A binder for this site on an endonuclease-reverse transcriptase from Pancrustacea faced a mixed chemical problem. The target's helices presented a stretch of methionine and valine side chains, bordered by arginines, a lysine and a few acidic residues. Covering such a surface means shielding the oily groups from water while leaving the charged ones solvated or paired.

Target sequence: MVDKEGELDCEIAHRVAAAWMNWKRMTGVLCDKRMNLKMKGKVYKTVVRPAMMYGAETWAMKKIHEKRLEVAEMRMLRWSCGVTRMDRIRNEVIRNKLRVTEVTKKIQERRMQWYGHVMRRDEDYVGKRVRRMEVAGRRARGRPKKKWEHCVTKDLEEKGLSENDVQNRGRWKLLSRNADPT

Starting binder, 72 residues: QKKEDEDEIKLLERLLKILKKILEEQMEEVKELFKNNGNEDPIIVFLEYIMQIPPLIIELEEELERKKRRAQ

Co-folded model of the target and the binder:
Amino acid sequence: MVDKEGELDCEIAHRVAAAWMNWKRMTGVLCDKRMNLKMKGKVYKTVVRPAMMYGAETWAMKKIHEKRLEVAEMRMLRWSCGVTRMDRIRNEVIRNKLRVTEVTKKIQERRMQWYGHVMRRDEDYVGKRVRRMEVAGRRARGRPKKKWEHCVTKDLEEKGLSENDVQNRGRWKLLSRNADPT
Amino acid sequence: QKKEDEDEIKLLERLLKILKKILEEQMEEVKELFKNNGNEDPIIVFLEYIMQIPPLIIELEEELERKKRRAQ
């Protein structure tokens, strides 16, 4: 888990570079107009986006991190469609044609699934957290786990979900989804 | 039309070669991570991503077969 802003900045730069490496290996294919847009999107989602997202379920992300990931993603997607920013085609249109939702939404989905796994695996997790908070209340704080938990809290609020919802594995998986368009 | 299909066949063959190479490299990386680490959770998540590649390869191989039959 990356616990300092500078360390997460470096990790995100590394992940963006890894995604670019996989994308560039396939430029002869992904940029070829003979390949339909649905297939280009599928290839992107299968081998490019995962390279960008590796480890993201544990990141304590801020807006600047989200923006960096979105910018890199949109550059790849626009290149796949043969368009530039000068064409003034909205991101929404490009994403619908390629059937690719925002990478930050997929990271949110991954983070919520990870949270559900952790909470279900350790039935005493809440008790352990409360006990650790009581001990830490006598000392300094600022641990990366706490920043990550703030991301999860925001995820729960955006989805209208609570900690209690995690216990139904199937329902949790469904409600935490941010599906790519079909 | 026949020329267009042959170009698409070449395109799919190139894509398949690249995907199979990526899969091979990523599986080797997972093997090394398991050897060098006792931490299974992040490796298992990475493996889940890698395991999305074989179904895509199968789908593309089926599309390639269809195009080859059409080009005959």

Every structure and binding outcome described here came from computation, not experiment.

The minibinder initially laid two helices against the site. Helix 1 ran past the target's R25, M26, V29 and the loop carrying D32, R34 and M35, while helix 2 reached from the target's M39 and K42, past Y54, to R110 and W114. Each trial made one or two substitutions in the parent sequence, meaning the best design up to that point, and was judged against it. Substitutions always refer to the binder.

## Trial 1: L15V and E59R

With L15V and E59R, the binder was predicted to hold the target far less firmly. In the parent, L15 on helix 1 lay against the target's V29, M35 and V43, and E59 on helix 2 formed a salt bridge with target K42. The variant could not be placed reliably, so its contacts were unknown. Valine shortens a hydrophobic side chain, and arginine turns an attraction into a possible repulsion; either could have been responsible. Neither was kept.

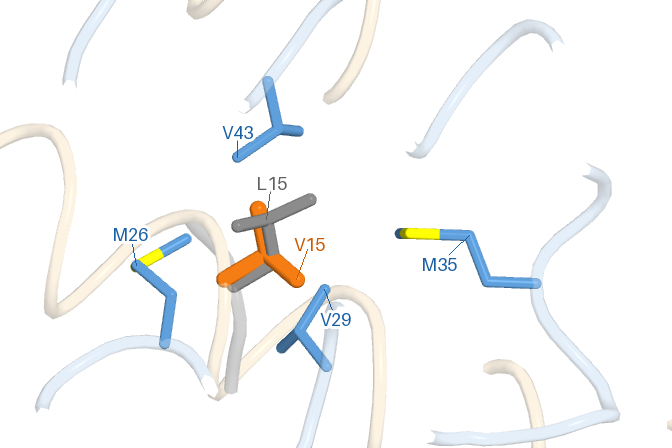
L15V beside target M26, V29, M35 and V43, with the old side chain in gray, the new one in orange and the target's residues in blue. Throughout, dashed lines are the polar contacts of just the one model drawn; only those that persist from model to model count as bonds in the text.

## Trial 2: L11W and I18Q

The L11W/I18Q variant's predicted affinity was far lower than that of the parent sequence. On helix 1, L11 had nestled against the target's V29, D32, R34 and M35; tryptophan gave up R34 and reached M39. Binder Q18 retained isoleucine's contact with target M26 and added a hydrogen bond to the backbone of target R25, while binder L19 lost target V47. The bulky ring or the cost of desolvating an amide may have outweighed the gains, and the pair was dropped.

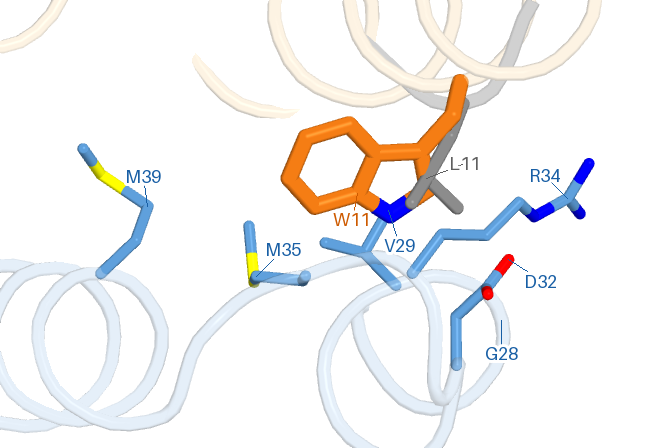
L11W among the target's V29, D32, R34, M35 and M39.

## Trial 3: L11Y

Once L11Y was introduced, the modelled binder bound far more loosely. Tyrosine still touched the target's V29, D32 and M35 and even hydrogen-bonded to the V29 backbone, but it lost leucine's contact with target R34. A new hydrogen bond need not be a net gain, since both partners give up bonds to water. This lone substitution suggested that the target loop suited leucine's shape better than a long, flat ring, and leucine stayed.

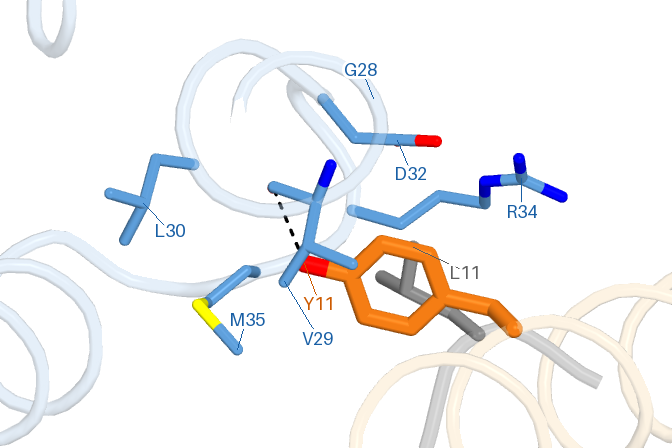
L11Y with the target's V29, D32, R34 and M35.

## Trial 4: L11I and L56I

In simulations of the complex, the L11I/L56I variant bound far less favorably than the parent sequence. Binder position 11 lost target V29, and position 56, on helix 2, lost target V43 while retaining K42 and T46. Isoleucine has the same atoms as leucine but branches closer to the backbone, so shape probably mattered more than hydrophobicity here. The loss could not be assigned to either substitution alone, and both were discarded.

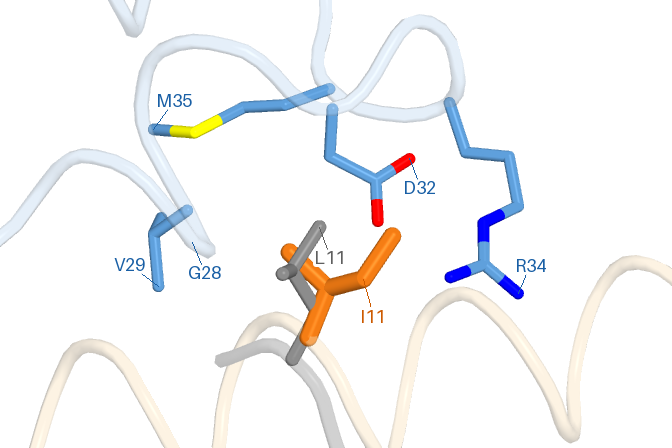
L11I near the target's V29, D32, R34 and M35.

## Trial 5: E48D

With E48D, the binder was expected to hold the target about as firmly as before. The shorter acid on helix 2 preserved the salt bridge to target R110, whose flexible side chain could presumably meet either length. Elsewhere, binder D41 gained a hydrogen bond to target H117, and binder V45 lost its packing against R110. Without a clear gain, E48 remained.

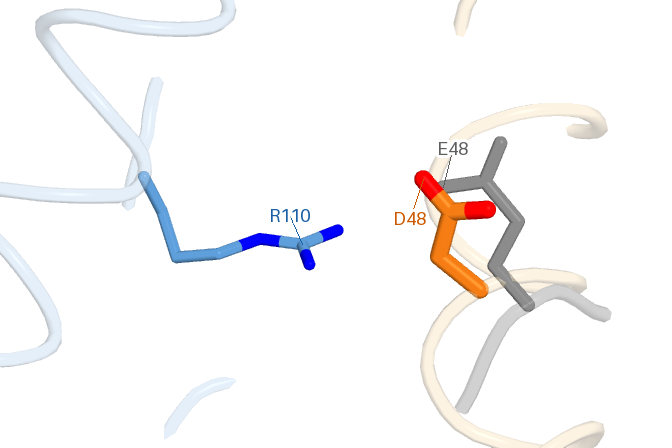
E48D opposite the target's R110.

## Trial 6: P42E

The P42E variant's computed affinity was higher than the parent's. Proline and glutamate alike only grazed target Y54 from this spot on helix 2, so direct contacts did not explain the gain. Binder Y49 came to rest against Y54, while binder V45 eased away from target R110. Removing proline's backbone constraint may have let the helix settle differently, or the added negative charge may have suited an arginine-rich site. P42E entered the parent sequence.

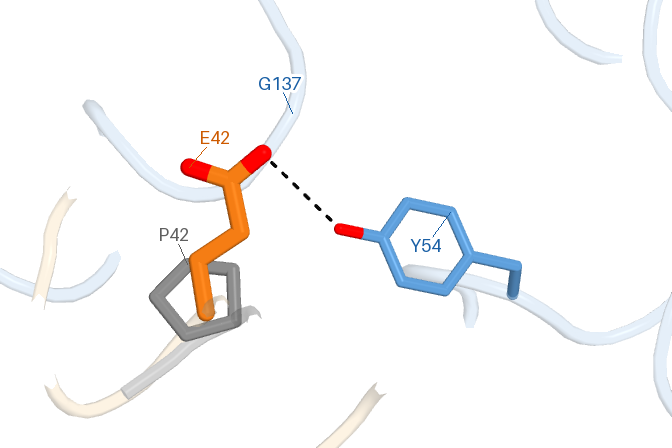
P42E with the target's Y54 and G137.

## Trial 7: L15Q and L56F

Once L15Q and L56F were in place, the binder was predicted to bind far more loosely. Both leucines had touched target V43, approaching from different helices, and no trustworthy arrangement of the new complex emerged. Glutamine may have been too polar for the patch formed by the target's V29, M35 and V43, or phenylalanine too large beside its K42 and T46. Both leucines were retained.

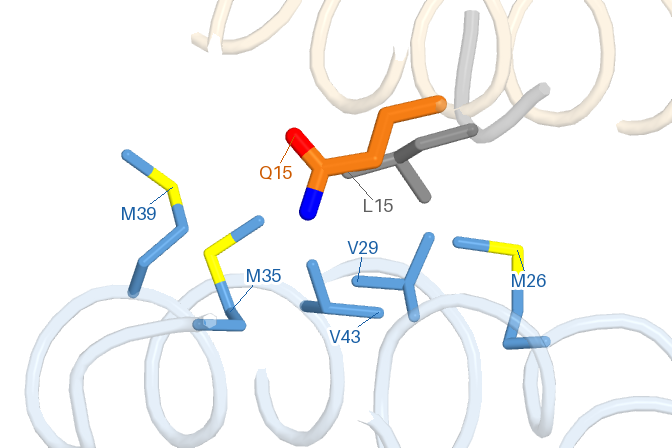
L15Q amid the target's M26, V29, M35, M39 and V43.

## Trial 8: I22Q and V45N

In the simulated complex, the I22Q/V45N variant bound far less favorably than the parent sequence. Binder I22, on helix 1, had lain against the target's R25 and V47, whereas glutamine offered a hydrogen bond to R25. On helix 2, asparagine hydrogen-bonded to target E57, which valine had only brushed. Binder Y49 gained contacts with target M53, but binder L19 and L56 lost target V47 and V43, respectively. The new polar bonds apparently failed to repay the lost packing, and the parent stood.

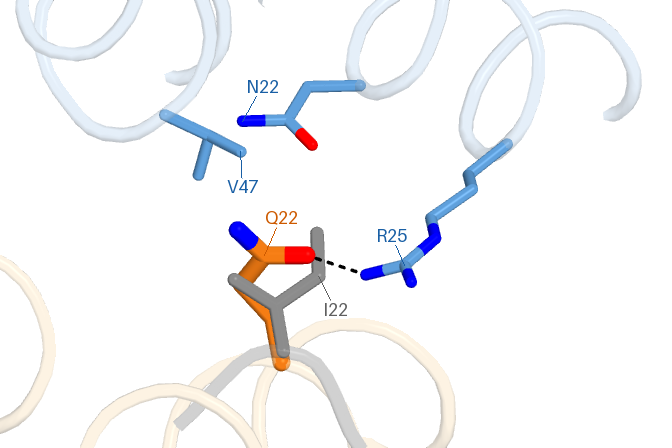
I22Q beside the target's N22, R25 and V47.

## Trial 9: L11K and D41S

With L11K and D41S, the modelled binder held the target far less firmly. Lysine formed a salt bridge with target D32, but it sat close to the positive target R34 and abandoned leucine's contacts with V29 and M35. On helix 2, serine lost aspartate's contact with target W114 and found no stable replacement. Either substitution could have done the damage, and neither was kept. An added charge has to be judged against all its neighbors.

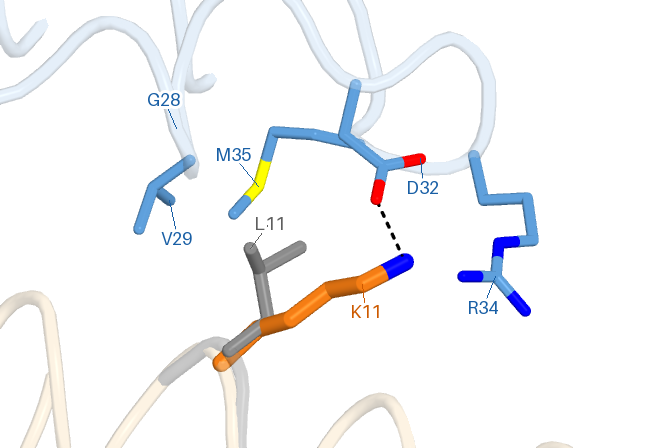
L11K near the target's V29, D32, R34 and M35.

## Trial 10: L19V and F46Y

Compared with the parent sequence, the L19V/F46Y variant had a higher predicted affinity. The smaller V19 on helix 1 only skimmed target V47, while Y46 on helix 2 lay against target Y54 as phenylalanine had. The gains appeared elsewhere: binder R14 met target V29, binder L15 met target M26, and binder D41 hydrogen-bonded to target H117. The helices may have seated themselves better, though neither substitution could be credited separately. Both were carried forward alongside P42E.

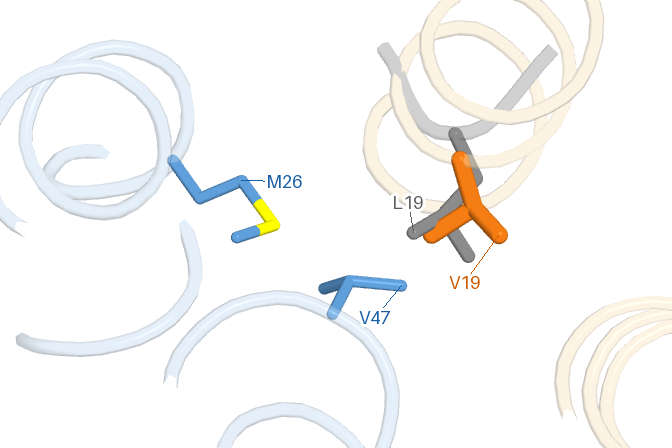
L19V with the target's M26 and V47.

## Trial 11: K31E and D41M

Once K31E and D41M were introduced, the binder was computed to bind much as before. Position 31 on helix 1 made no lasting target contact with either charge. Methionine at 41 gave up aspartate's salt bridge to target R121 and hydrogen bond to target H117, and lay against the rings of the target's W114 and H117. Nonpolar packing plausibly made up for the polar bonds. The parent sequence was unchanged.

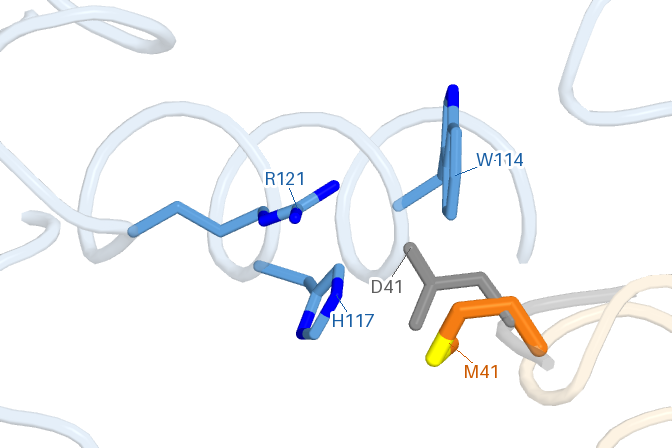
D41M beside the target's W114, H117 and R121.

## Trial 12: L11Y in the updated parent

In simulations, the L11Y variant bound far less favorably than the current parent. Leucine had touched the target's V29, D32 and R34, whereas tyrosine touched V29 and M35. Binder L15 also lost target M26, and the distant binder D41 lost its polar links to target H117 and R121. A poor fit at the loop may therefore have shifted the whole binder. As in trial 3, leucine was kept.

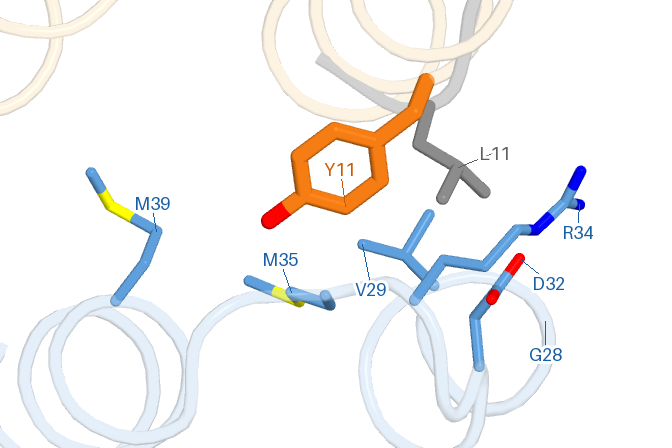
L11Y among the target's V29, D32, R34, M35 and M39.

## Trial 13: D41M

With D41M alone, the binder was predicted to hold the target about as firmly as the parent did. Methionine again rested on the target's W114 and H117, without the hydrogen bond or the R121 salt bridge. Isolating it made it unlikely that K31E had masked a large effect in trial 11. This edge of the site seemed to accept either kind of chemistry, and D41 stayed.

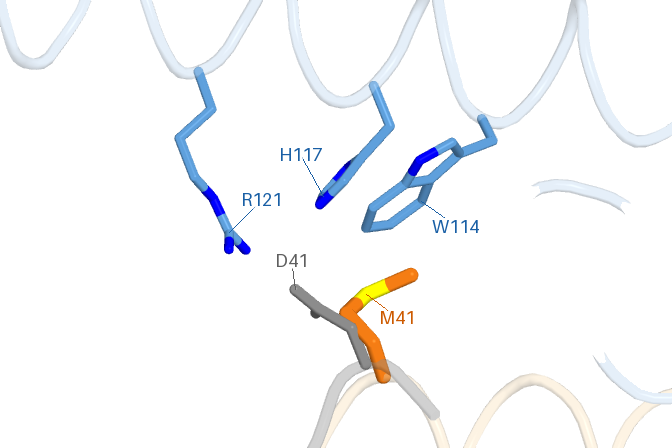
D41M with the target's W114, H117 and R121.

## Trial 14: K10E

The K10E variant's expected affinity was essentially that of the parent sequence. Although it neighbored the sensitive L11 on helix 1, binder position 10 had no persistent target contact as lysine or glutamate. Successive residues in a helix point about 100 degrees apart, which probably explained why even a charge reversal was tolerated. The substitution was not carried forward.

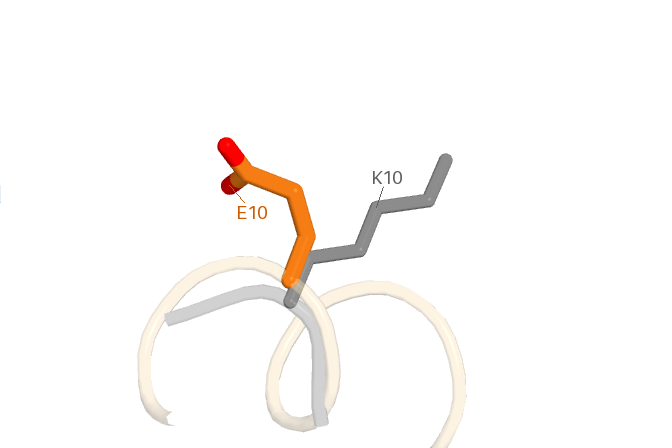
K10E, with no target residue near enough to be drawn.

## Trial 15: Y46V and Y49V

Once Y46V and Y49V were made on helix 2, the modelled binder bound more loosely. Binder V46 still reached target Y54, but V49 kept only target P50, where tyrosine had spanned P50, M53 and Y54. The salt bridge from binder E48 to target R110 also disappeared. The contacts suggested that valine was too small at 49, although a cost at 46 could not be excluded. Both tyrosines remained.

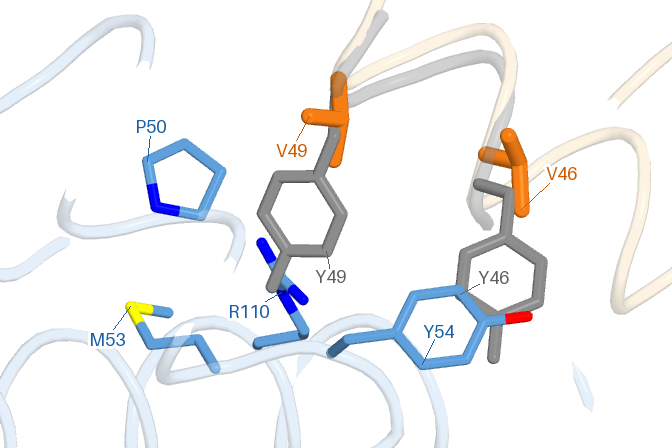
Y49V and Y46V facing the target's P50, M53, Y54 and R110.

## Trial 16: Q26V and L60F

In the simulated complex, the Q26V/L60F variant bound far less favorably than the parent sequence. Valine on helix 1 could not replace glutamine's hydrogen bond to target Y54. On helix 2, phenylalanine kept leucine's contact with target M39 and extended to V43, while binder L56 lost that same valine and binder Y49 lost target M53. The ring may have displaced its neighbor, but its effect could not be separated from the missing hydrogen bond. The pair was set aside.

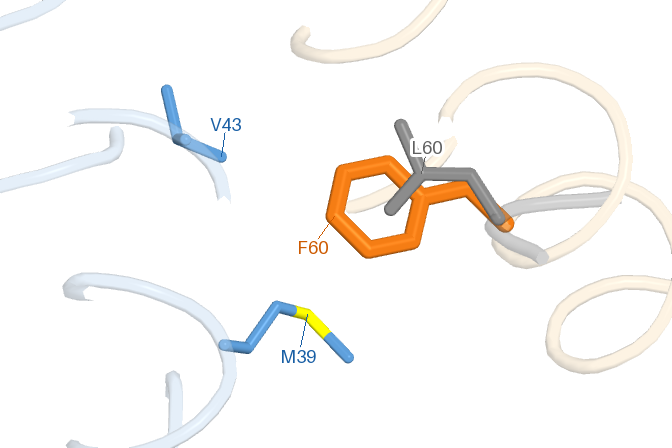
L60F beside the target's M39 and V43.

## Trial 17: I18L and Y49E

With I18L and Y49E, the binder was predicted to hold the target less firmly. Leucine at 18 preserved the contacts with the target's R25 and M26, although binder L15 lost M26. Glutamate at 49 kept target P50, lost M53 and Y54, and formed a salt bridge with target R110 as binder E48 lost its own. The arginine had changed partners, so the variant seemed to sacrifice aromatic packing for little electrostatic return. Neither substitution was tested alone or kept.

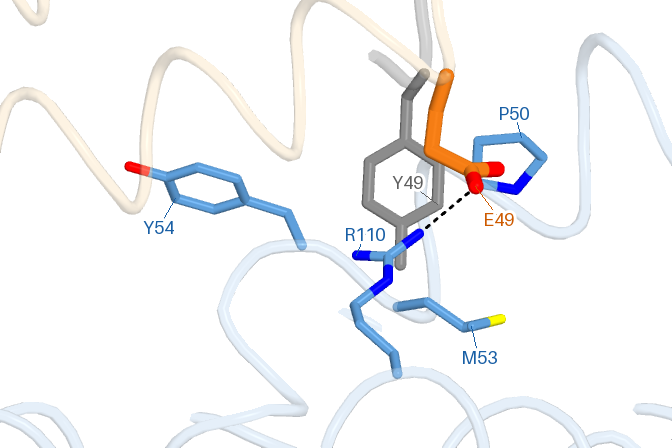
Y49E near the target's P50, M53, Y54 and R110.

## Trial 18: I22V

The I22V variant's computed affinity was lower than the parent's. Valine touched the target's R25 and V47 just as isoleucine had, so the contact partners alone did not explain the decline. With one carbon fewer, it probably filled the space between them less completely. Isoleucine was retained.

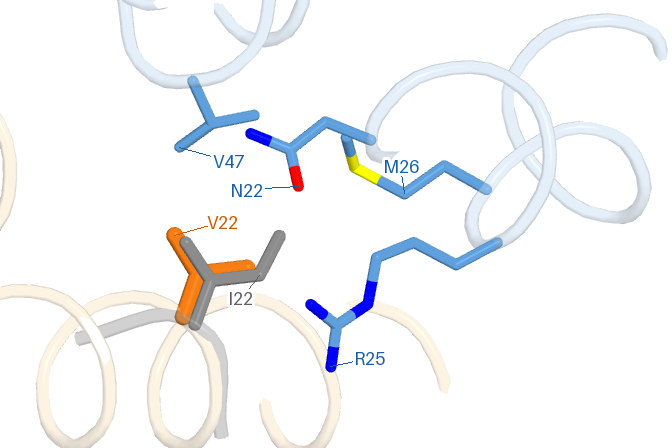
I22V among the target's N22, R25, M26 and V47.

## What the predictions favored

The best design overall was the parent sequence established in trial 10. It carried L19V, P42E and F46Y, had a confidently modelled interface, and was predicted to bind better than the starting binder.

Final sequence: QKKEDEDEIKLLERLLKIVKKILEEQMEEVKELFKNNGNEDEIIVYLEYIMQIPPLIIELEEELERKKRRAQ

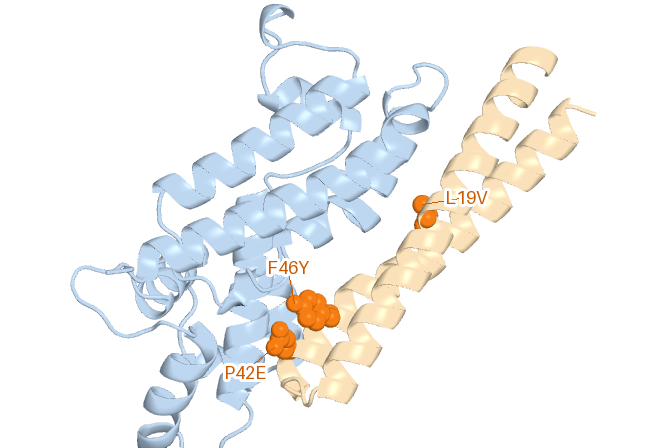
The whole final complex, with the target in pale blue, the binder in pale orange and the side chains that differ from the start as orange spheres.

The predictions favored an aliphatic core of closely matched shape. On binder helix 1, this meant leucine at 11 against the target's V29 and adjoining loop, leucine at 15 against its M26, V29 and V43, and isoleucines at 18 and 22 along its R25. On helix 2, binder I53, L56 and L60 covered the target's helical face from M39 to V47. Single substitutions supported the preferences at 11 and 22; the rest depended on paired changes or, for I53, contacts alone.

Around the target's P50, M53 and Y54, the favored binder offered tyrosines at 46 and 49 and a hydrogen-bonding glutamine at 26. Valine at 19 was favored together with Y46, and glutamate over proline at 42. At the rim, binder D7, E25, D41, E48 and E59 paired with target R34, R25, R121, R110 and K42, respectively. There was some freedom here, since aspartate served about equally at 48, as did methionine at 41.

The predictions argued against an aromatic ring at binder position 11 and a shorter side chain at 22. They also disfavored combinations that made the core more polar, bulkier or differently branched, or that removed the ring at 49, even where a new hydrogen bond or salt bridge appeared in exchange.